Engineer: The target is PTS cellobiose transporter subunit IIB, from Lactobacillales: MKRALIICAGGMSSSLIAKKTTDYLQGKGKDIELDATSQSQGAKMIEKDEFDLYLVSPQTKMYFSSLEKAANKKGKPIVNIPPQAYVPIPMGIEKMAKLVENNI

The starting antibody Fv, numbered sequentially along each chain, is: VH: QVQLVQSGAEVKKPGASVKVSCKASGYTFTNYFINWMRQAPGQGLEWMGWIDPEFGLATYADKFQGRVTFTLDTSISTAYMELSRLRSDDTAVYYCARFDVNLDKKRDYWGQGTLVTVSS VL: DVVMTQSPLSLPVTLGQPASISCRSSQSLLPNISITFFHWYLQKPGQSPQLLIYLVSNRESGVPDRFSGSGSGTDFTLKISRVEAEDVGVYYCMQLRYKPLTFGQGTKLEIK

A model of the two together, with the target as the first chain:
């Protein structure tokens, strides 16, 4: 099981996107799970080193550099989420899934 | 400013294929899906599918699966729609569009439309 | 597929009078989030469709304030408080919540 973490502003949208993307990937036979956390917990969660990929939401893009330093220290990839991947409808979920597959 | 410019009108015979181009400008082409719609004369709008220019991944409406192909040339920021085995009821204006699905205040952009006439 | 049903399909209106267009979806567009992916488009004669109202109630840039949108779940309404000659065209609702994307049949607004 590979695991990816969305680092977000703390809205309900990120949890829904994580769940829908997980269901989509597992429905396609991919052994990948997404979870979500707030930006304020982002560095702490990276330090725990329990994830294989970090995804930074569009709303928290300004924190990318600091989160990147934490992820690089753990040798883990971190990417920005494009705006059209951060929408909990089929278009966004399919794009998020591909983003995860390509970077995990 | 964002602009989508489509190729010109086409006249085809039944059984042929048509390829419509959609050239994007004014934005990062790979950041936004391109949707394809059509509108038969006097009829409503029908969604044909979309393509993600970042990954080259296309999704087709079931009605068109097997007859339509979406392709890209990212070097010239251009999307293509090819419809094969044309029938007279494929006569329509074909549109490309970039829809506003984001939560910010971005807008839709539509091509000017391409009339495809299928007649014997 | 989510069926979008518009009413009326033909809407003759006297200049300066209000107009109202209904759109009903076959499935709720508000399942688990506060955002409803539902738009209104206007296609003026000889033109491409143009976005009029996005996410139920937000006017696109350049759209006069006489246009308003409302609704939730399965029932949506576009209102024009005072119809002007430039409002002539076909109005379409569209949902983006479910695949495939679907449009209503269109409402043709005409003067008189």
């Amino acid at each position: 099981m590979k695991r990816a973490l969305i680092i977000c502003a703390g809205g309900m949208s990120s949890s829904l996107i994580a769940k829908k993307t997980t269901d989509y990937l597992q429905g396609k036979g991919k052994d990948i799970e997404l979870d979500a956390t707030s930006q304020s917990q982002g560095a702490k969660m990276i330090e725990k080193d329990e994830f294989d990929l970090y995804l930074v939401s569009p709303q928290t893009k300004m924190y990318f550099s600091s989160l990147e330093k934490a992820a690089n220290k753990k040798g883990k990839p971190i990417v920005n989420i494009p705006p059209q991947a951060y929408v909990p409808i089929p278009m966004g979920i399919e794009k998020m899934a591909k983003l995860v597959e390509n970077n995990i | 400013q964002v602009q989508l410019v489509q190729s010109g009108a086409e006249v085809k015979k039944p059984g042929a294929s048509v390829k419509v181009s959609c050239k994007a400008s004014g934005y990062t082409f790979t950041n936004y899906f391109i949707n394809w719609m059509r509108q038969a004369p006097g009829q409503g709008l029908e969604w044909m599918g979309w393509i993600d220019p970042e990954f080259g991944l296309a999704t087709y409406a079931d009605k068109f699966q097997g007859r339509v192909t979406f392709t890209l040339d990212t070097s010239i920021s251009t999307a293509y729609m090819e419809l094969s085995r044309l029938r007279s009821d494929d006569t329509a204006v074909y549109y490309c569009a970039r829809f506003d699905v984001n939560l910010d205040k971005k807008r839709d952009y539509w091509g000017q439309g391409t009339l495809v006439t299928v007649s014997s | 597929d989510v069926v979008m049903t518009q009413s009326p399909l033909s809407l003759p209106v006297t200049l300066g009078q209000p107009a109202s267009i209904s759109c009903r979806s076959s499935q709720s567009l508000l399942p688990n989030i506060s955002i409803t992916f539902f738009h209104w488009y206007l296609q003026k004669p000889g033109q491409s469709p143009q976005l009029l109202i996005y996410l139920v109630s937000n006017r696109e840039s350049g759209v006069p304030d006489r246009f308003s949108g409302s609704g939730s779940g399965t029932d949506f309404t576009l209102k024009i408080s005072r119809v002007e000659a430039e409002d002539v065209g076909v109005y379409y609702c569209m949902q983006l919540r479910y695949k495939p994307l679907t449009f209503g049949q269109g409402t043709k607004l005409e003067i008189k």

Analyst: Every structure and binding outcome here is a model's prediction, with no assay behind it.

Engineer: How does VH Phe99→Pro compare with the starting design, our reference?

Analyst: It probably underperforms the reference. Either residue at this CDR-H3 position only grazes target Gln84, but with proline, nearby VH Val101 loses its contact with target Ile89. Proline restricts the backbone, so it may reshape the loop.

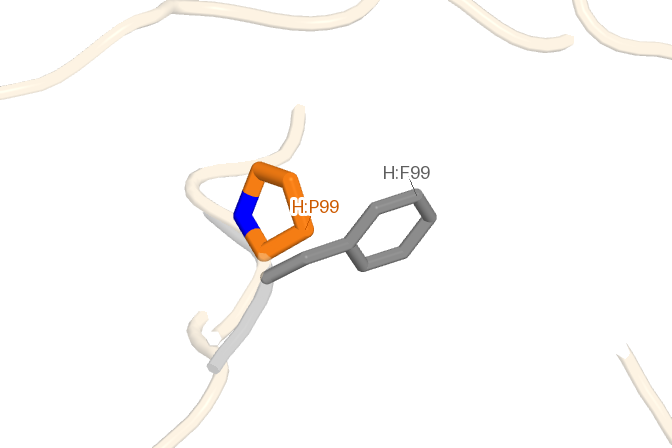
VH Phe99→Pro, with the old side chain gray and the new one orange; target residues, blue in close-ups, are too distant to appear here. These views use one predicted model apiece and draw its polar contacts as dashes; the description keeps to bonds found in a majority of the models.

Engineer: Pick the word for VH Tyr32→Phe, VH Asp52→Thr and VL Phe37→Met together: stronger or weaker?

Analyst: Far weaker, by prediction, with no reliable placement on the target. In the reference, VH Tyr32 rests against target Gln84, VH Asp52 forms a salt bridge with target Lys95, and VL Phe37 covers target Val87 and Ile89. Losing the charge or the VL ring could matter, but their effects cannot be separated.

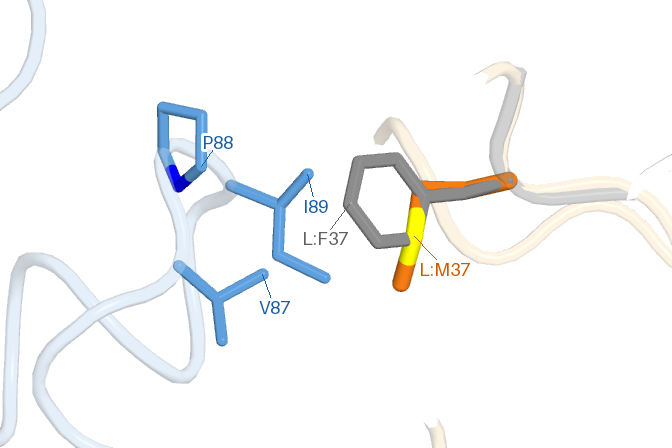
VL Phe37→Met, overlaid on the reference pose, with target Val87, Pro88 and Ile89.

Engineer: With VH Phe55→Glu, VH Phe99→Tyr and VL Ile33→Leu, would you call the result a stronger or weaker binder?

Analyst: Much weaker, the model predicts, and its pose is uncertain. The reference sets VH Phe55 against target Lys98 and Leu99, and VL Ile33 against target Leu16 and Pro88, while VH Phe99 hardly reaches the target. Putting a charge beside a leucine may be costly, though this candidate does not isolate that.

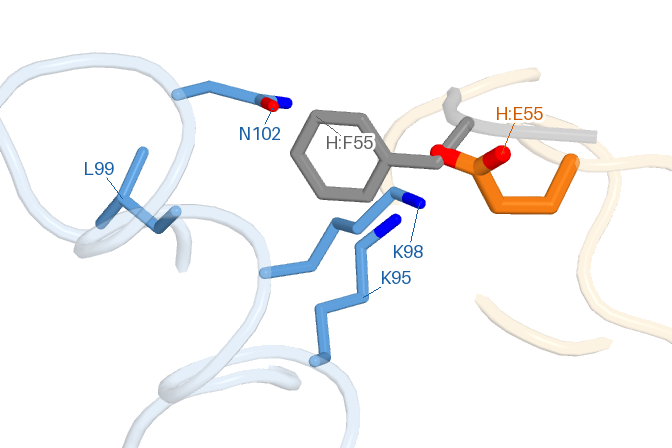
VH Phe55→Glu, with target Lys95, Lys98, Leu99 and Asn102.

Engineer: Judge VL Tyr98→Ala: does binding drop?

Analyst: Yes, predicted binding drops. This CDR-L3 tyrosine only brushes target Pro90, and alanine makes no lasting contact. So light a touch explains little; the ring may also support its own loop.

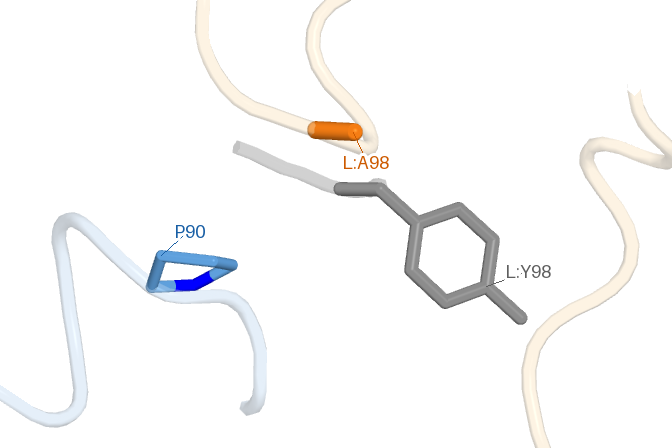
VL Tyr98→Ala, with target Pro90.

Engineer: Which better describes VH Asn102→Val: a stronger binder than the reference, or a weaker one?

Analyst: A weaker one, as modelled. The CDR-H3 asparagine lies against target Pro83, and valine fails to hold that contact. Its nonpolar side chain branches close to the backbone, which may fit this spot poorly.

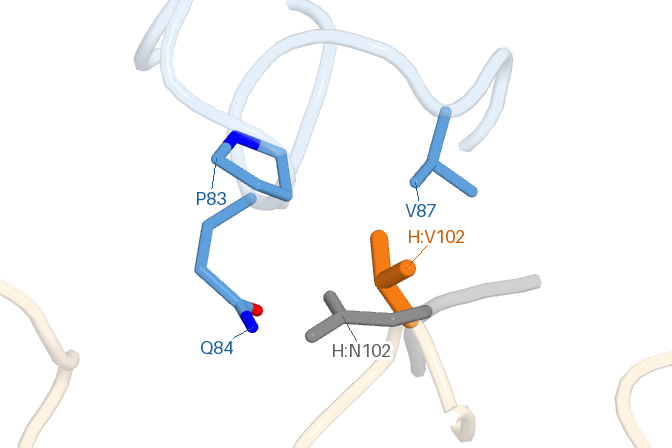
VH Asn102→Val, with target Pro83, Gln84 and Val87.

Engineer: Summarise what VH Asn102→Ser does to binding.

Analyst: Enhanced binding is predicted, and this candidate becomes the reference. Serine meets target Pro83 just as asparagine does, so the contact alone does not explain the gain. A small polar side chain may simply sit more comfortably there.

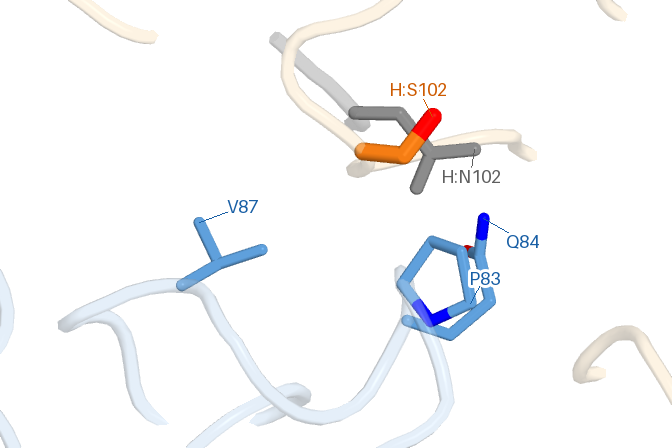
VH Asn102→Ser, with target Pro83, Gln84 and Val87.

Engineer: Evaluate VH Phe33→Leu against that reference.

Analyst: It probably underperforms in predicted binding. The CDR-H1 phenylalanine spans target Met91 and Lys95, whereas leucine reaches only the methionine. Being hydrophobic seems insufficient here: a broad ring can also lie along the lysine's hydrocarbon stem.

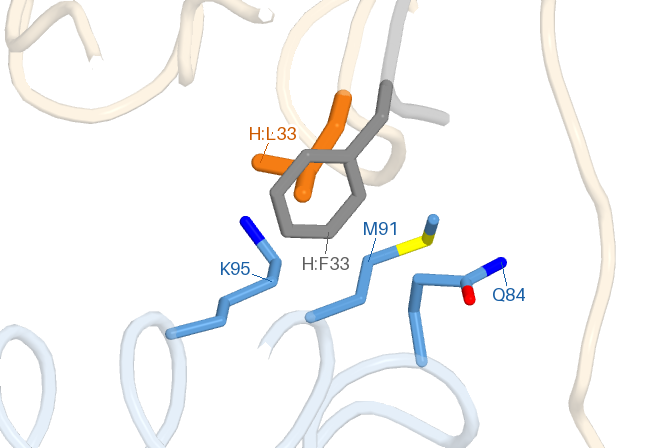
VH Phe33→Leu, with target Gln84, Met91 and Lys95.

Engineer: Stronger or weaker for VH Phe55→Trp?

Analyst: Neither; computed binding is about equal, so the reference stays. In CDR-H2, tryptophan keeps contact with target Lys98 and Asn102 but loses Leu99, while VH Trp50 gains packing and a hydrogen bond with target Glu94. These changes may offset each other.

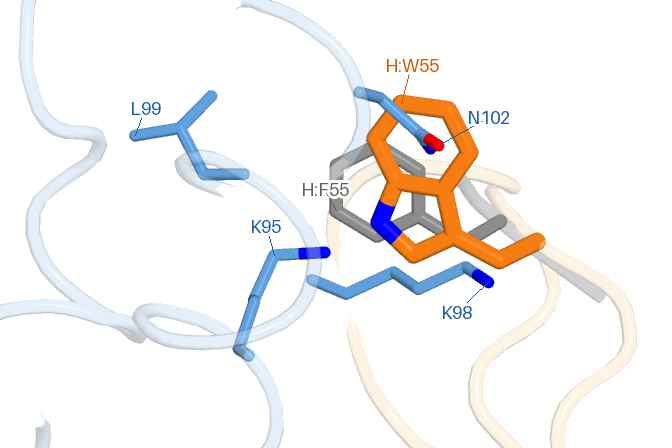
VH Phe55→Trp, with target Lys95, Lys98, Leu99 and Asn102.

Engineer: If VH Asp52→Ser, VH Glu54→Leu and VH Phe55→Asp are combined, is the binder stronger or weaker?

Analyst: Far weaker in the prediction, which settles on no dependable pose. These CDR-H2 mutations remove both acids that pair with target Lys95, along with the ring covering target Lys98, Leu99 and Asn102. The new aspartate apparently cannot compensate, though which loss matters most is unresolved.

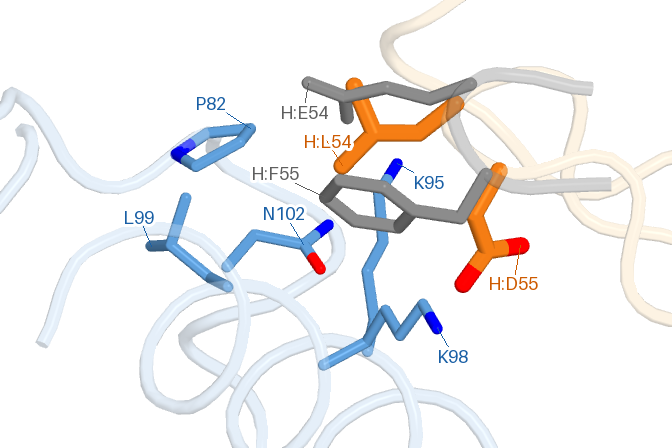
VH Phe55→Asp and VH Glu54→Leu, with target Pro82, Lys95, Lys98, Leu99 and Asn102.

Engineer: Does binding drop with VH Thr30→His, VH Asn31→Asp and VH Asp100→Glu?

Analyst: Yes, it is expected to drop. The two CDR-H1 positions only skim the target, before and after. In CDR-H3, glutamate loses the hydrogen bond that Asp100 makes to target Gln84, and the backbone hydrogen bond between VH Val101 and that glutamine goes too. The longer acid may upset a precise fit, but it is not tested alone.

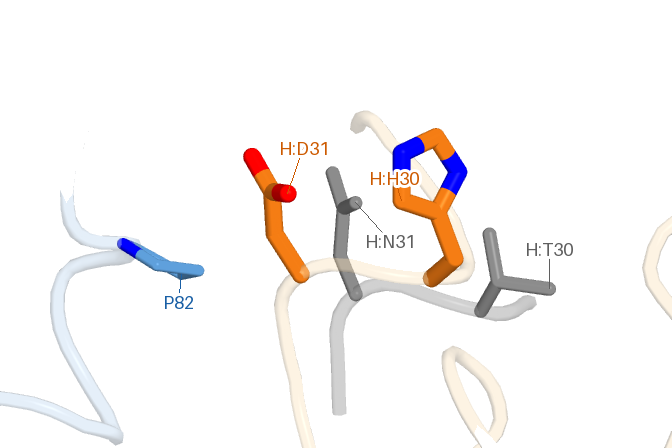
VH Asn31→Asp and VH Thr30→His, with target Pro82.

Engineer: Is a candidate with VH Phe55→Ile, VL Tyr98→Ile and VL Lys99→Gln a stronger binder than the reference, or a weaker one?

Analyst: A much weaker one, according to the model, and its new contacts cannot be trusted. In the reference, VL Lys99 lies against target Pro90 and pairs with target Glu94, a salt bridge that neutral glutamine cannot make. The rings beside target Leu99 and Pro90 also give way to smaller, branched side chains. Any of these could contribute.

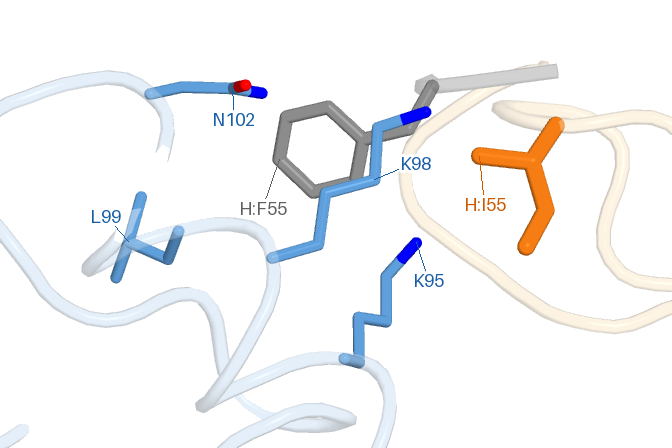
VH Phe55→Ile, with target Lys95, Lys98, Leu99 and Asn102.

Engineer: Sum up the consequence of VH Phe33→Tyr, VH Ser102→Asn and VL Tyr98→Ile.

Analyst: Greatly reduced binding is predicted. VH Tyr33 keeps the ring's contacts, reaches target Gln84 and hydrogen-bonds to the backbone of target Met91. However, VH Asn102 scarcely meets target Pro83, and VL Ile98 has no stable contact. Target Gln84 gains a backbone hydrogen bond with VH Phe99 but loses its bonds with VH Asp100 and Val101. Added contacts need not make a better design, and the tyrosine's own effect remains unknown.

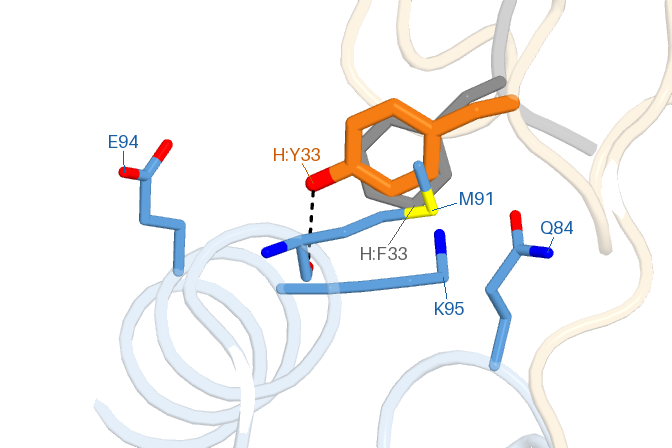
VH Phe33→Tyr, with target Gln84, Met91, Glu94 and Lys95.

Engineer: How does VH Glu54→Tyr fare against the reference?

Analyst: It is predicted to outperform the reference, and takes its place. The salt bridge to target Lys95 gives way to a glancing touch. Meanwhile, VH Asp52 packs against that lysine, VH Phe33 gains contact with target Gln84, and VH Phe55 loses target Asn102. Neighbouring residues may settle better, and this second acid appears dispensable.

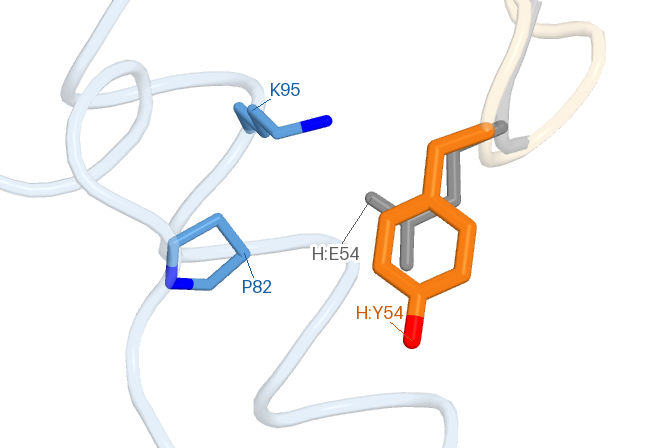
VH Glu54→Tyr, with target Pro82 and Lys95.

Engineer: Which word fits VH Trp50→Asn: stronger or weaker?

Analyst: Weaker, by a large computed margin. This CDR-H2 tryptophan covers target Pro90 and Met91, while the small, polar asparagine only grazes the methionine. VH Thr59 also loses its hydrogen bond to target Glu94, and VL Ile33 and Leu96 lose target Ser13 and Ile89, respectively. The large ring may help seat both chains.

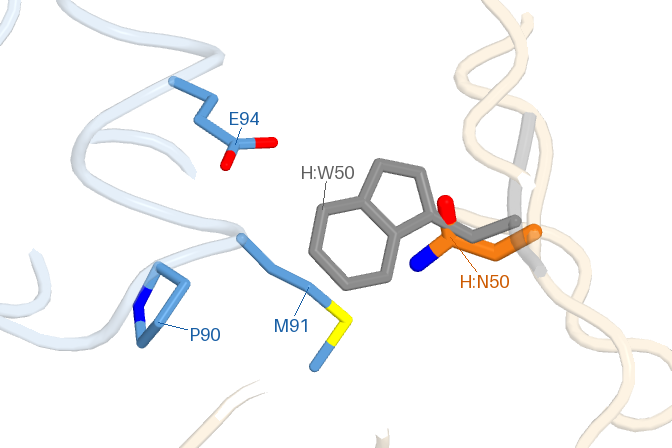
VH Trp50→Asn, with target Pro90, Met91 and Glu94.

Engineer: Would VH Tyr54→Glu, VH Lys106→Gln and VL Arg97→Tyr give a stronger or weaker binder?

Analyst: Stronger, as predicted, and all three carry into the new reference. In CDR-L3, Arg97 holds a positive charge near target Lys20, whereas tyrosine hydrogen-bonds to that lysine. VH Glu54 regains its salt bridge to target Lys95, and VH position 106 has no persistent contact either way. VH Leu103 picks up target Val87, while VL Ile33 loses target Ser13. Relief of charge repulsion is a plausible reason, but no candidate isolates it.

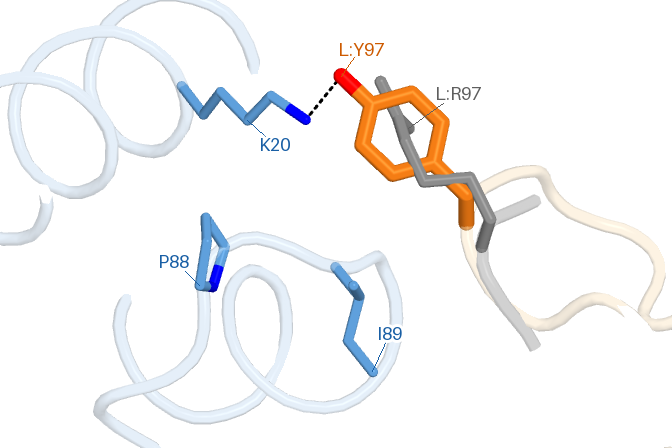
VL Arg97→Tyr, with target Lys20, Pro88 and Ile89.

Engineer: Judge VH Asp52→Arg: does binding drop?

Analyst: Yes, modelled binding drops steeply, and no convincing pose emerges. Aspartate pairs with target Lys95; arginine brings a bulky, like-charged side chain to the same place. Repulsion and crowding are both plausible, and the reference stays.

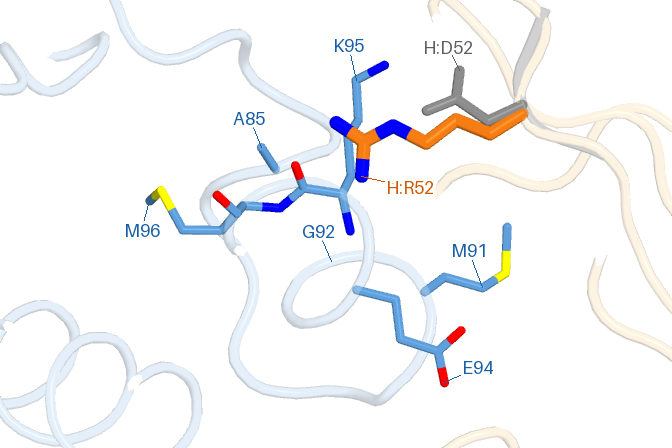
VH Asp52→Arg, overlaid on the reference pose, with target Ala85, Met91, Gly92, Glu94, Lys95 and Met96.

Engineer: Which design ranks best overall?

Analyst: The one that differs from the start by VH Asn102→Ser, VH Lys106→Gln and VL Arg97→Tyr. It is predicted to bind far better than the start, with a confidently modelled interface. Its sequence is: VH: QVQLVQSGAEVKKPGASVKVSCKASGYTFTNYFINWMRQAPGQGLEWMGWIDPEFGLATYADKFQGRVTFTLDTSISTAYMELSRLRSDDTAVYYCARFDVSLDKQRDYWGQGTLVTVSS VL: DVVMTQSPLSLPVTLGQPASISCRSSQSLLPNISITFFHWYLQKPGQSPQLLIYLVSNRESGVPDRFSGSGSGTDFTLKISRVEAEDVGVYYCMQLYYKPLTFGQGTKLEIK

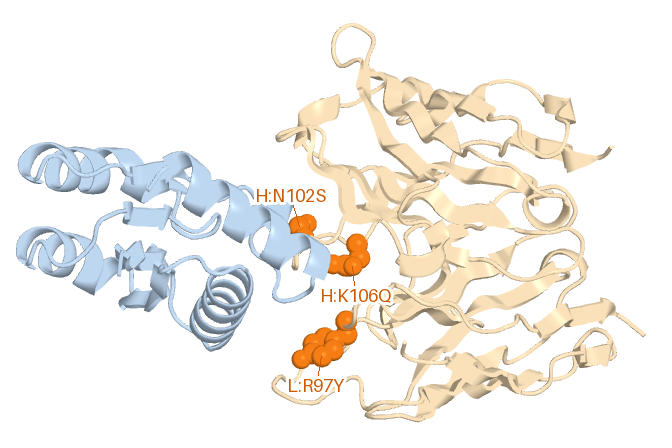
The whole final complex, with the target pale blue, the binder pale orange and side chains that differ from the start as orange spheres.

Engineer: What does this target want from a binder?

Analyst: The predictions favor broad aromatic side chains along the target helix that carries Pro90, Met91, Lys95 and Leu99: tryptophan at VH 50, phenylalanine at VH 33, and either at VH 55. Hydrophobic VH Val101 and Leu103, with VL Ile33, Phe37 and Leu96, cover the target loop from Val87 to Ile89.

They also favor compatible charges. Keep VH Asp52 facing target Lys95, while VH 54 can be glutamate or tyrosine. Small, polar serine suits VH 102 beside target Pro83. With support only from combined mutations, they favor VL Lys99 opposite target Glu94, neutral VL Tyr97 beside target Lys20, and the short VH Asp100 at target Gln84.

Avoid positive charges next to the target's lysines, smaller replacements for the interface rings, proline at VH 99 and valine at VH 102. Even a ring with little direct contact, such as VL Tyr98, is predicted to be worth keeping.